Scientist: The target is an S24 family peptidase from an Alphaproteobacteria bacterium, and the binder is a 63-residue minibinder.

Target sequence: MTGTEPIPVRSAARGGGDQEMFLEDGPIGYTPRPSNLNGVRGAYAIYMIGDSMEPRYQQGWLLHVNPFKPAIRGRDVVVYKKDKAALIKQFVGWERDALVLRQLNPARELKIPREEVAEVHLVVGVDQEG

Starting design: MSEKELVLESLREQLEFAKKIKDKEQRKHFLNWMKSAVEESTKEYGASEEFDEIMEKIIEALK

This is the structural model for those sequences.
């Protein structure tokens, strides 16, 4: 394994409110590895579900994710909650009691209570053609 | 600010966030993830005193 192999495309189904999604077992396919994910173990892609990040991301665009690159203010993240829900939002910051996020459509700030946050992965690219 | 500086800012804030997680297993999971994130950041931006300092604090918090 050279870290240049295709990356898995994770499957998700919309469920719950606030455009949450739930990852399903196993990948639904593979996509060419973007160069900024070379050597990144666990790198993956996931389709944008819902319209909360329009116009930045359209539903069905394929997002590239680095699970080990820290959240960066102004960049976008995939947030995994303890109950297995996931969200794709803009990262705002870490507060004492909450992870602060922003969605673009409708524009609003969201706070995820500290105890509900499991993992936060950085979106590092997008492929509009999938 | 450089991307490295934004990463350092985020890691420092994230560490204080993680240290306050009440559930011990969740806190350990999050802190172990942070160790991997610092390792990847070191590979991307180069070794530095700032990343070493954060790693030391993560390890101390895991005790």
């Amino acid at each position: 394994m050279t870290g240049t192999e295709p990356i898995p495309v994770r499957s998700a189904a919309r469920g719950g409110g606030d455009q949450e999604m739930f990852l399903e077992d196993g990948p639904i396919g593979y996509t060419p590895r973007p160069s900024n994910l070379n050597g990144v173990r666990g790198a993956y892609a996931i389709y944008m579900i819902g319209d909360s990040m329009e116009p930045r991301y359209q539903q069905g665009w394929l997002l590239h994710v680095n699970p080990f690159k820290p959240a960066i203010r102004g960049r976008d993240v995939v947030v995994y909650k303890k109950d297995k829900a996931a969200l794709i939002k803009q990262f705002v910051g870490w507060e004492r009691d909450a992870l602060v996020l922003r969605q673009l459509n409708p524009a609003r700030e969201l706070k995820i209570p500290r105890e509900e946050v499991a993992e936060v992965h950085l979106v590092v690219g997008v492929d509009q053609e999938g | 600010m450089s991307e490295k500086e934004l990463v350092l800012e985020s890691l420092r804030e994230q560490l204080e966030f993680a240290k306050k997680i009440k559930d011990k297993e969740q806190r350990k999971h999050f802190l172990n993830w942070m160790k991997s994130a610092v390792e990847e950041s070191t590979k991307e931006y180069g070794a530095s005193e700032e990343f070493d300092e954060i790693m030391e604090k993560i390890i101390e918090a895991l005790k």

How does the binder sit?

Colleague: All structures and binding outcomes here come from computation, with nothing measured. The binder presents two helices and their connecting loop. On helix 1, E3 pairs with target K69 and R75, S10 hydrogen-bonds to target W94 and the A71 backbone, and F17 rests against target W94, A98, L99, R114 and V117. The loop runs past target R114, E115 and K82. Helix 2 returns along target V117 to E119 and ends near target F68 and K69.

Scientist: What does Q26L do, early in helix 2?

Colleague: Predicted affinity is higher, and this mutant becomes the reference. The glutamine hydrogen-bonds to target K82 and the backbone of E115 and V117. Leucine gives that up, but keeps the packing on K82 and E115 and adds A118, while binder D23 gains a backbone hydrogen bond to E115. Nonpolar packing seems worth more here than the polar bonds.

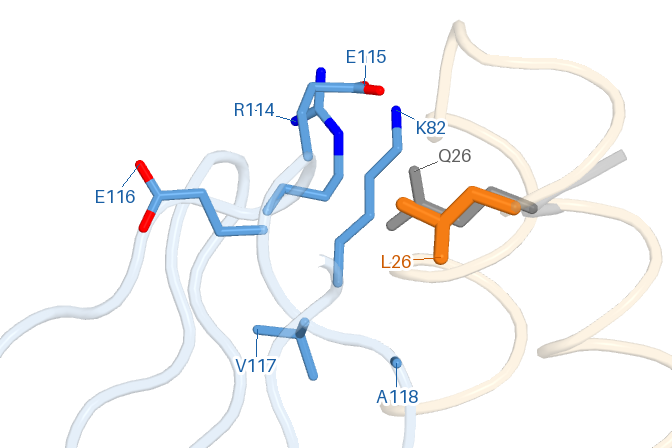
Q26L beside target K82, E115 and A118, with the old side chain gray, the new one orange and target residues blue. Only one of the repeated predictions is pictured each time, with dashes for its possible hydrogen bonds; some don't hold up in repeat predictions, and the text doesn't count them.

Scientist: And V7I together with L26V?

Colleague: The pair lowers predicted affinity. In helix 1, I7 touches target P70 and I72 just as valine does. V26, though, only grazes target K82 and V117, losing leucine's packing on E115 and A118. The shorter side chain is the likelier cause.

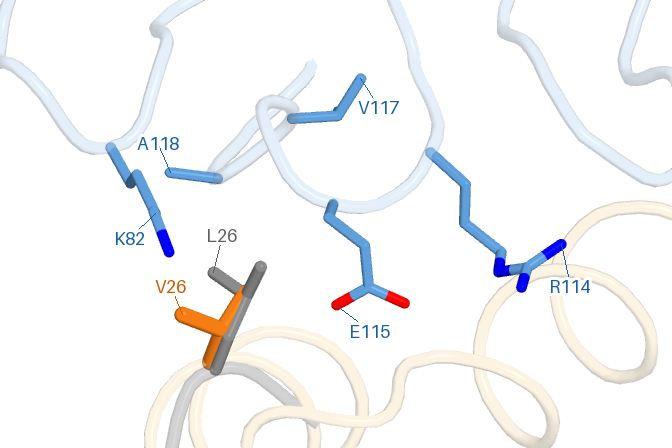
L26V with target K82, E115, V117 and A118.

Scientist: What about L26K?

Colleague: Predicted affinity is lower. Lysine hydrogen-bonds to the backbone of target E115 and V117 but loses leucine's packing, and binder D23 loses its salt bridge to target K82. A positive charge beside K82 may also be unwelcome.

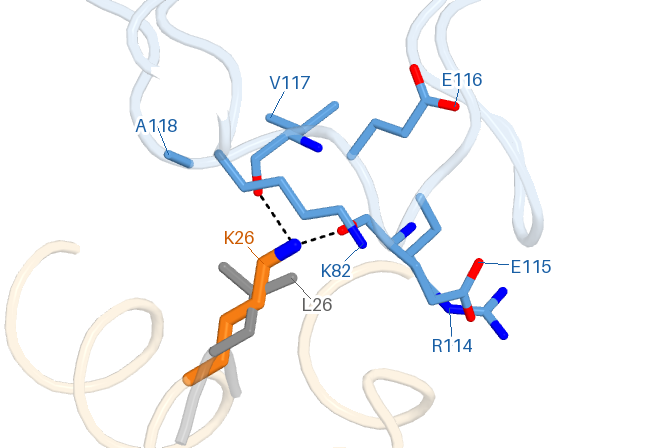
L26K near target K82, E115 and V117.

Scientist: How does E13D in helix 1 fare with I21M in the loop?

Colleague: This mutant has higher predicted affinity, so both mutations join the reference. D13 still touches target W94 but lacks the glutamate's salt bridge to R73. M21 lies against target R114, as isoleucine does. The contacts don't explain the gain, and neither mutation can be credited alone.

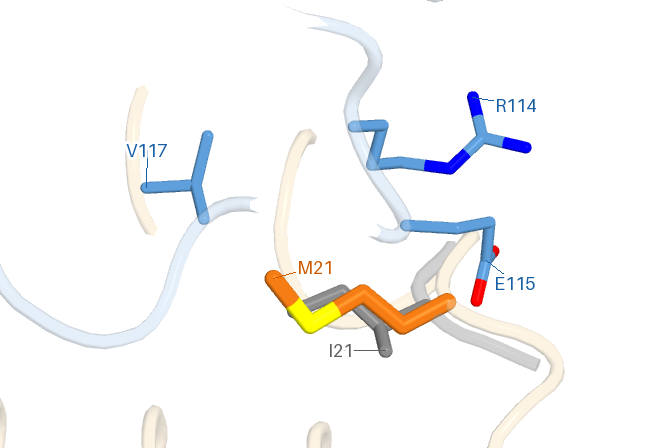
I21M alongside target R114, E115 and V117.

Scientist: What happens with L26I and E40M?

Colleague: They give lower predicted affinity. I26 keeps only target K82, perhaps because branching near the backbone fits less well than leucine's shape. Further along helix 2, M40 packs against target V40, F68 and K69 but gives up the glutamate's salt bridge to R41. Either loss could matter.

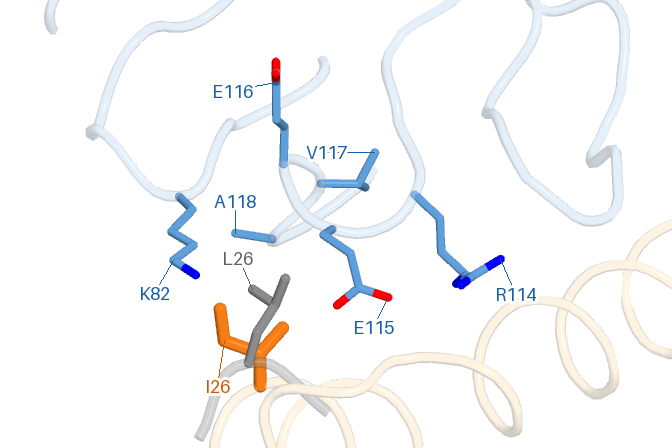
L26I with target K82, E115 and A118.

Scientist: And A37K with E44D, both in helix 2?

Colleague: Predicted affinity is far lower. D44 preserves the salt bridge to target K69. Where A37 simply touches target F68, lysine extends across F68, K69 and P70 and hydrogen-bonds to the K69 and V120 backbone. Binder E3 loses its bridge to K69, and binder S36 its bond to R41. I suspect a long, charged side chain crowds this spot.

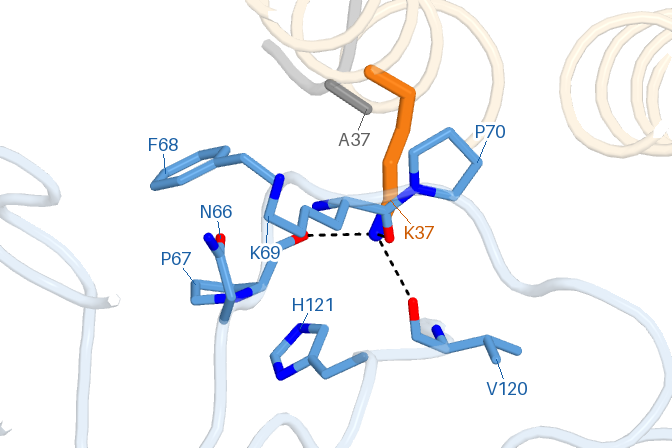
A37K among target F68, K69, P70 and V120.

Scientist: What does L26Q do on the current reference?

Colleague: Restoring glutamine lowers predicted affinity. It hydrogen-bonds to the backbone of target R114, E115 and V117, but the A118 contact goes, as does binder D23's backbone bond to E115. Polar groups must shed water to form such bonds, which may be why leucine does better.

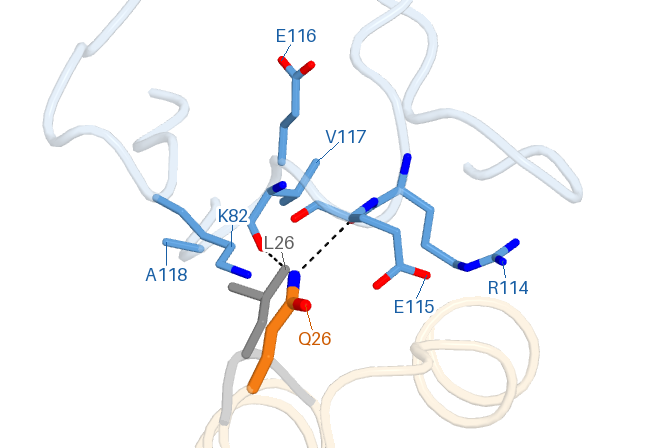
L26Q near target R114, E115, V117 and A118.

Scientist: How about L6Q and Q14A in helix 1?

Colleague: Predicted affinity is higher, and the reference takes on both. Q6 still touches target I72, and A14 still touches target W94. Binder S10 gains a backbone hydrogen bond to W94, although binder E9 loses its bridge to R73. A small, helix-favoring alanine might let the helix settle against W94, but its effect can't be separated from Q6's.

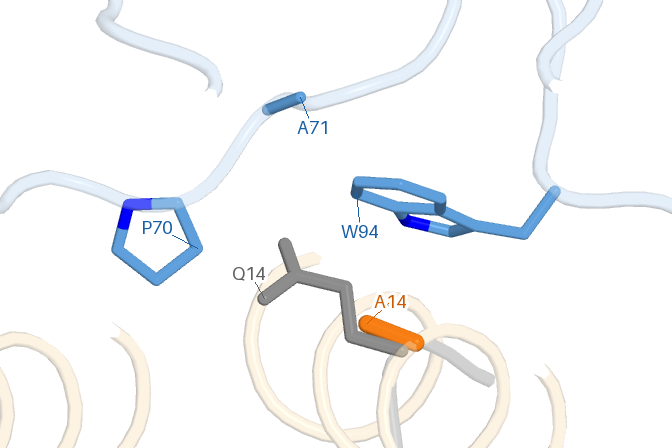
Q14A beside target P70, A71 and W94.

Scientist: What about two glycines, K20G and S36G?

Colleague: Predicted affinity is about the same, so the reference stays. At the end of helix 1, G20 keeps the backbone bond to target R114, shedding both lysine's packing there and its like-charge approach to R96. G36 loses serine's bond to target R41 and hardly reaches F68. Neither side chain looks essential.

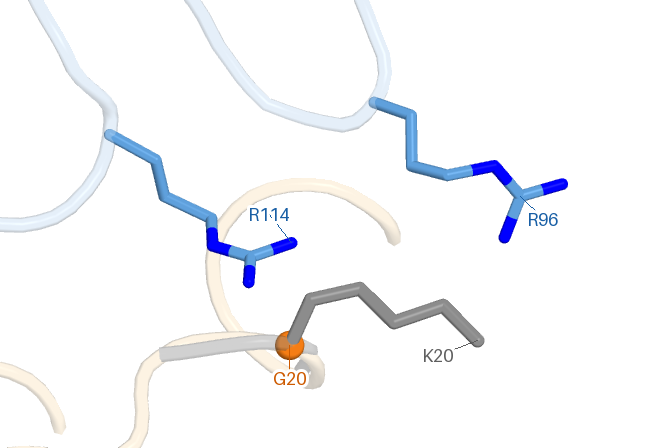
K20G with target R96 and R114.

Scientist: And S10V with H29Y?

Colleague: That combination has lower predicted affinity. In helix 2, Y29 reproduces histidine's packing on target A118 and E119 and its hydrogen bond to E119. V10 touches target I72 and F91 but loses serine's bonds to A71 and W94, while binder E3 and V7 slip off I72. The missing hydroxyl is the more plausible cause.

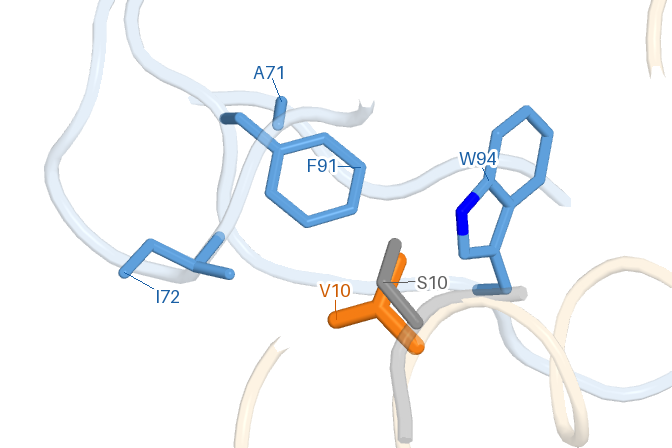
S10V among target A71, I72, F91 and W94.

Scientist: What does K20G do when paired with K63Q?

Colleague: Predicted affinity is essentially unchanged. Binder position 63, at the chain's end, has no lasting target contact as either residue. G20 again holds target R114 through the backbone, which needs no side chain.

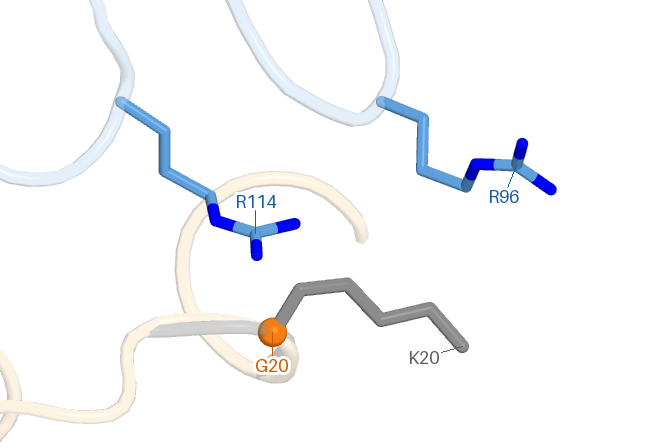
K20G next to target R96 and R114.

Scientist: And K20F with E44R?

Colleague: The mutant is level with the reference in predicted affinity. F20 keeps the backbone bond to target R114 and packs on R96 as well as R114. R44 replaces a salt bridge to target K69 with packing and a like-charge approach, and binder E39 and E40 lose their bridges to R41. Gains and losses may cancel, or these bridges may count for little.

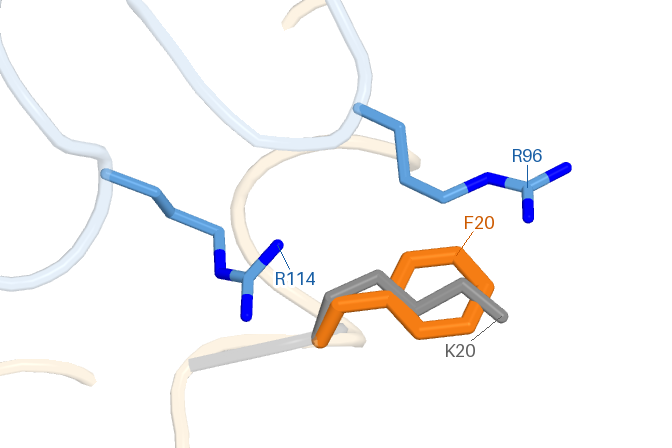
K20F against target R96 and R114.

Scientist: What happens with S10M and H29N?

Colleague: Predicted affinity is far lower. The binder has no reliable modelled placement, so new contacts can't be read. Methionine can't replace serine's side-chain bonding near target A71 and W94 and may be too bulky, while asparagine might lose histidine's hold on target A118 and E119. Both explanations are guesses.

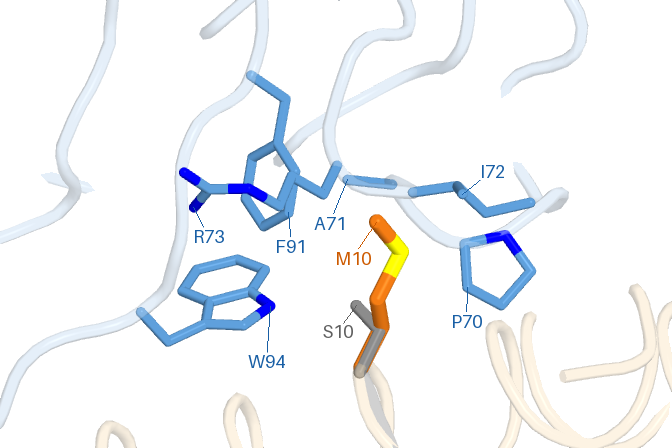
S10M, with the mutant overlaid on the earlier design's pose, near target A71, I72 and W94.

Scientist: How about L11N in helix 1 and K22A in the loop?

Colleague: Together they lower predicted affinity. N11 still touches target P70, and A22 keeps the backbone bond to target E115. Binder E39 loses its bridge to R41, but the contacts offer no clear explanation. Asparagine, being polar and a poor helix former, might unsettle the binder itself.

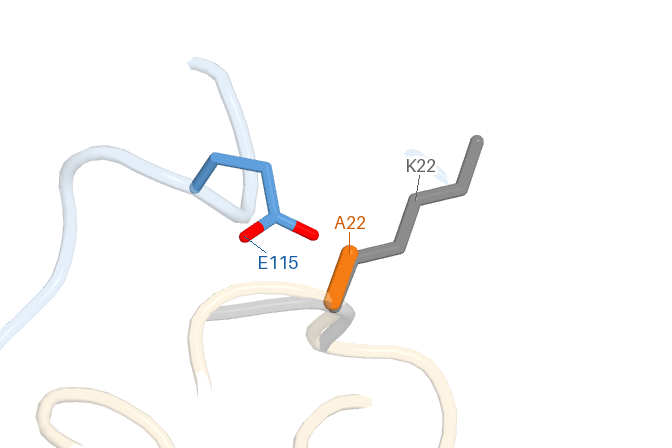
K22A beside target E115.

Scientist: What does S36E do alone?

Colleague: It leaves predicted affinity much as it is. Serine's hydrogen bond to target R41 becomes a salt bridge and the F68 contact remains, though binder A37 loses touch with F68. The added charge pairing brings no evident benefit, perhaps because water competes for it.

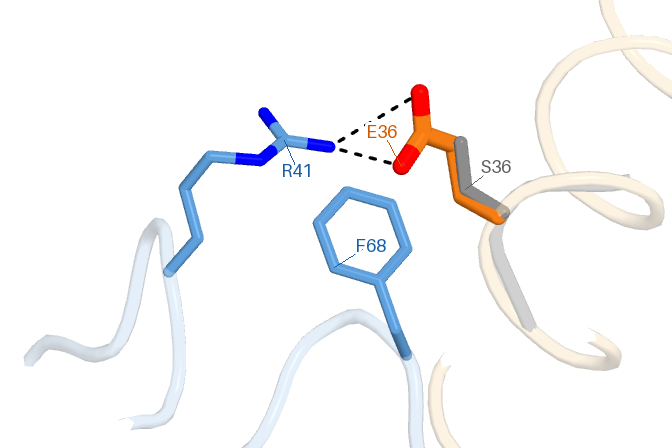
S36E with target R41 and F68.

Scientist: And L26H with E40Y?

Colleague: Predicted affinity holds steady. H26 packs on target K82 and E115 and trades the A118 contact for a bond to the V117 backbone. Y40 gives up the bridge to target R41 and lies on F68 and K69. Histidine may be an adequate substitute for leucine, or tyrosine may be masking a cost.

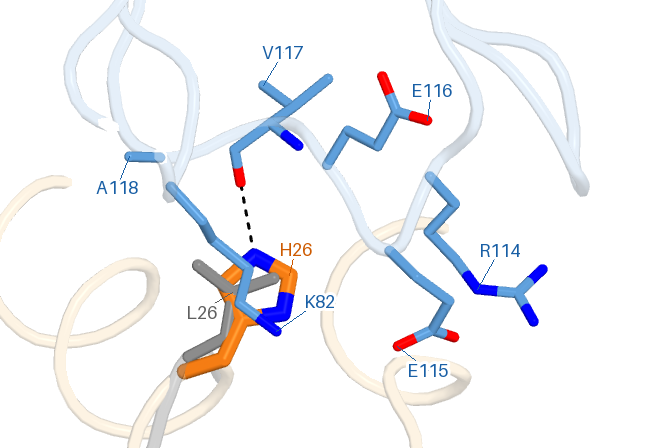
L26H near target K82, E115 and V117.

Scientist: What about F30V, in helix 2?

Colleague: There is little change in predicted affinity. Phenylalanine touches target W94, V117 and A118, whereas valine reaches only A118. Binder W33 picks up a contact with W94, which may compensate.

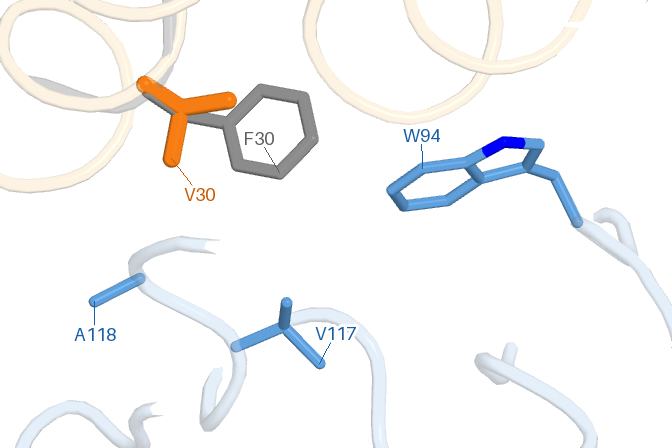
F30V with target W94, V117 and A118.

Scientist: And W33M, a turn further on?

Colleague: Predicted affinity stays comparable. Methionine keeps tryptophan's packing on target F68 and E119, but loses V120 and the hydrogen bond to the P67 backbone. A flexible nonpolar side chain apparently covers enough of this surface.

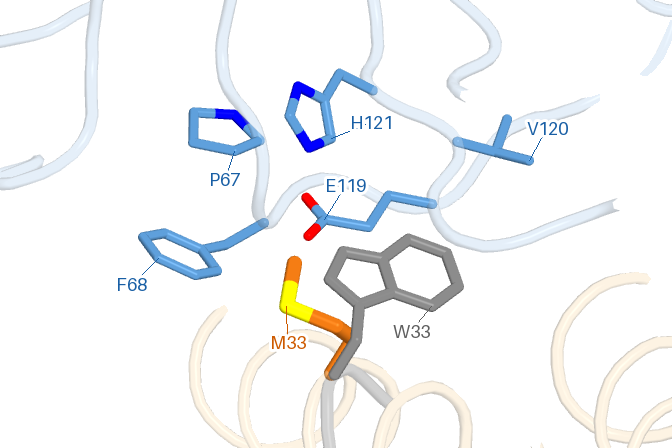
W33M among target P67, F68, E119 and V120.

Scientist: What does H29K do?

Colleague: It gives lower predicted affinity. Lysine turns histidine's hydrogen bond to target E119 into a salt bridge but loses A118, and binder W33 comes away from E119 and V120. The charge pair seemingly fails to repay the packing a ring supports.

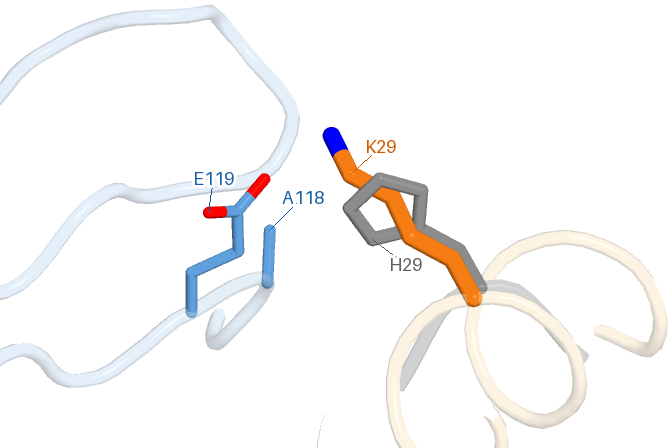
H29K beside target A118 and E119.

Scientist: Which design is best overall?

Colleague: The reference carrying L6Q, E13D, Q14A, I21M and Q26L. Its predicted affinity is far higher than the starting design's, and its interface is modelled with confidence.

Final design: MSEKEQVLESLRDALEFAKKMKDKELRKHFLNWMKSAVEESTKEYGASEEFDEIMEKIIEALK

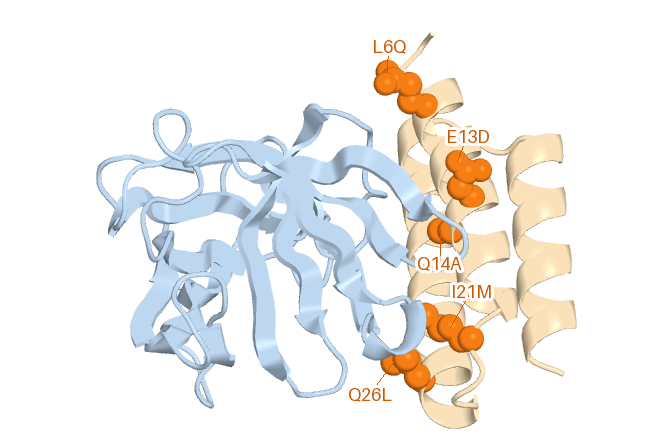
The whole final complex, with the target pale blue, the binder pale orange and side chains that differ from the start as orange spheres.

Scientist: So what does this target want from a binder?

Colleague: The predictions favor nonpolar packing around target W94 and the stretch from R114 to E119, with a few well-placed hydrogen bonds. The clearest preference is for leucine at binder position 26, against target K82, E115 and A118. It beats glutamine and lysine directly, and mutants carrying valine or isoleucine also fall behind, while histidine remains a possibility.

Paired mutations suggest keeping binder position 10 a small hydrogen-bonding serine, and position 37 small rather than long and charged. Binder H29 is preferable to lysine opposite target E119. The favored set includes binder Q6, D13, A14 and M21, though their separate contributions are unknown. Binder F17 makes broad contact around target W94 and V117, but its importance is untested.

Binder positions 20 and 36 accept varied side chains, and 30 and 33 each tolerate a smaller nonpolar one. Above all, the predictions argue against trading snug packing for an extra salt bridge or hydrogen bond.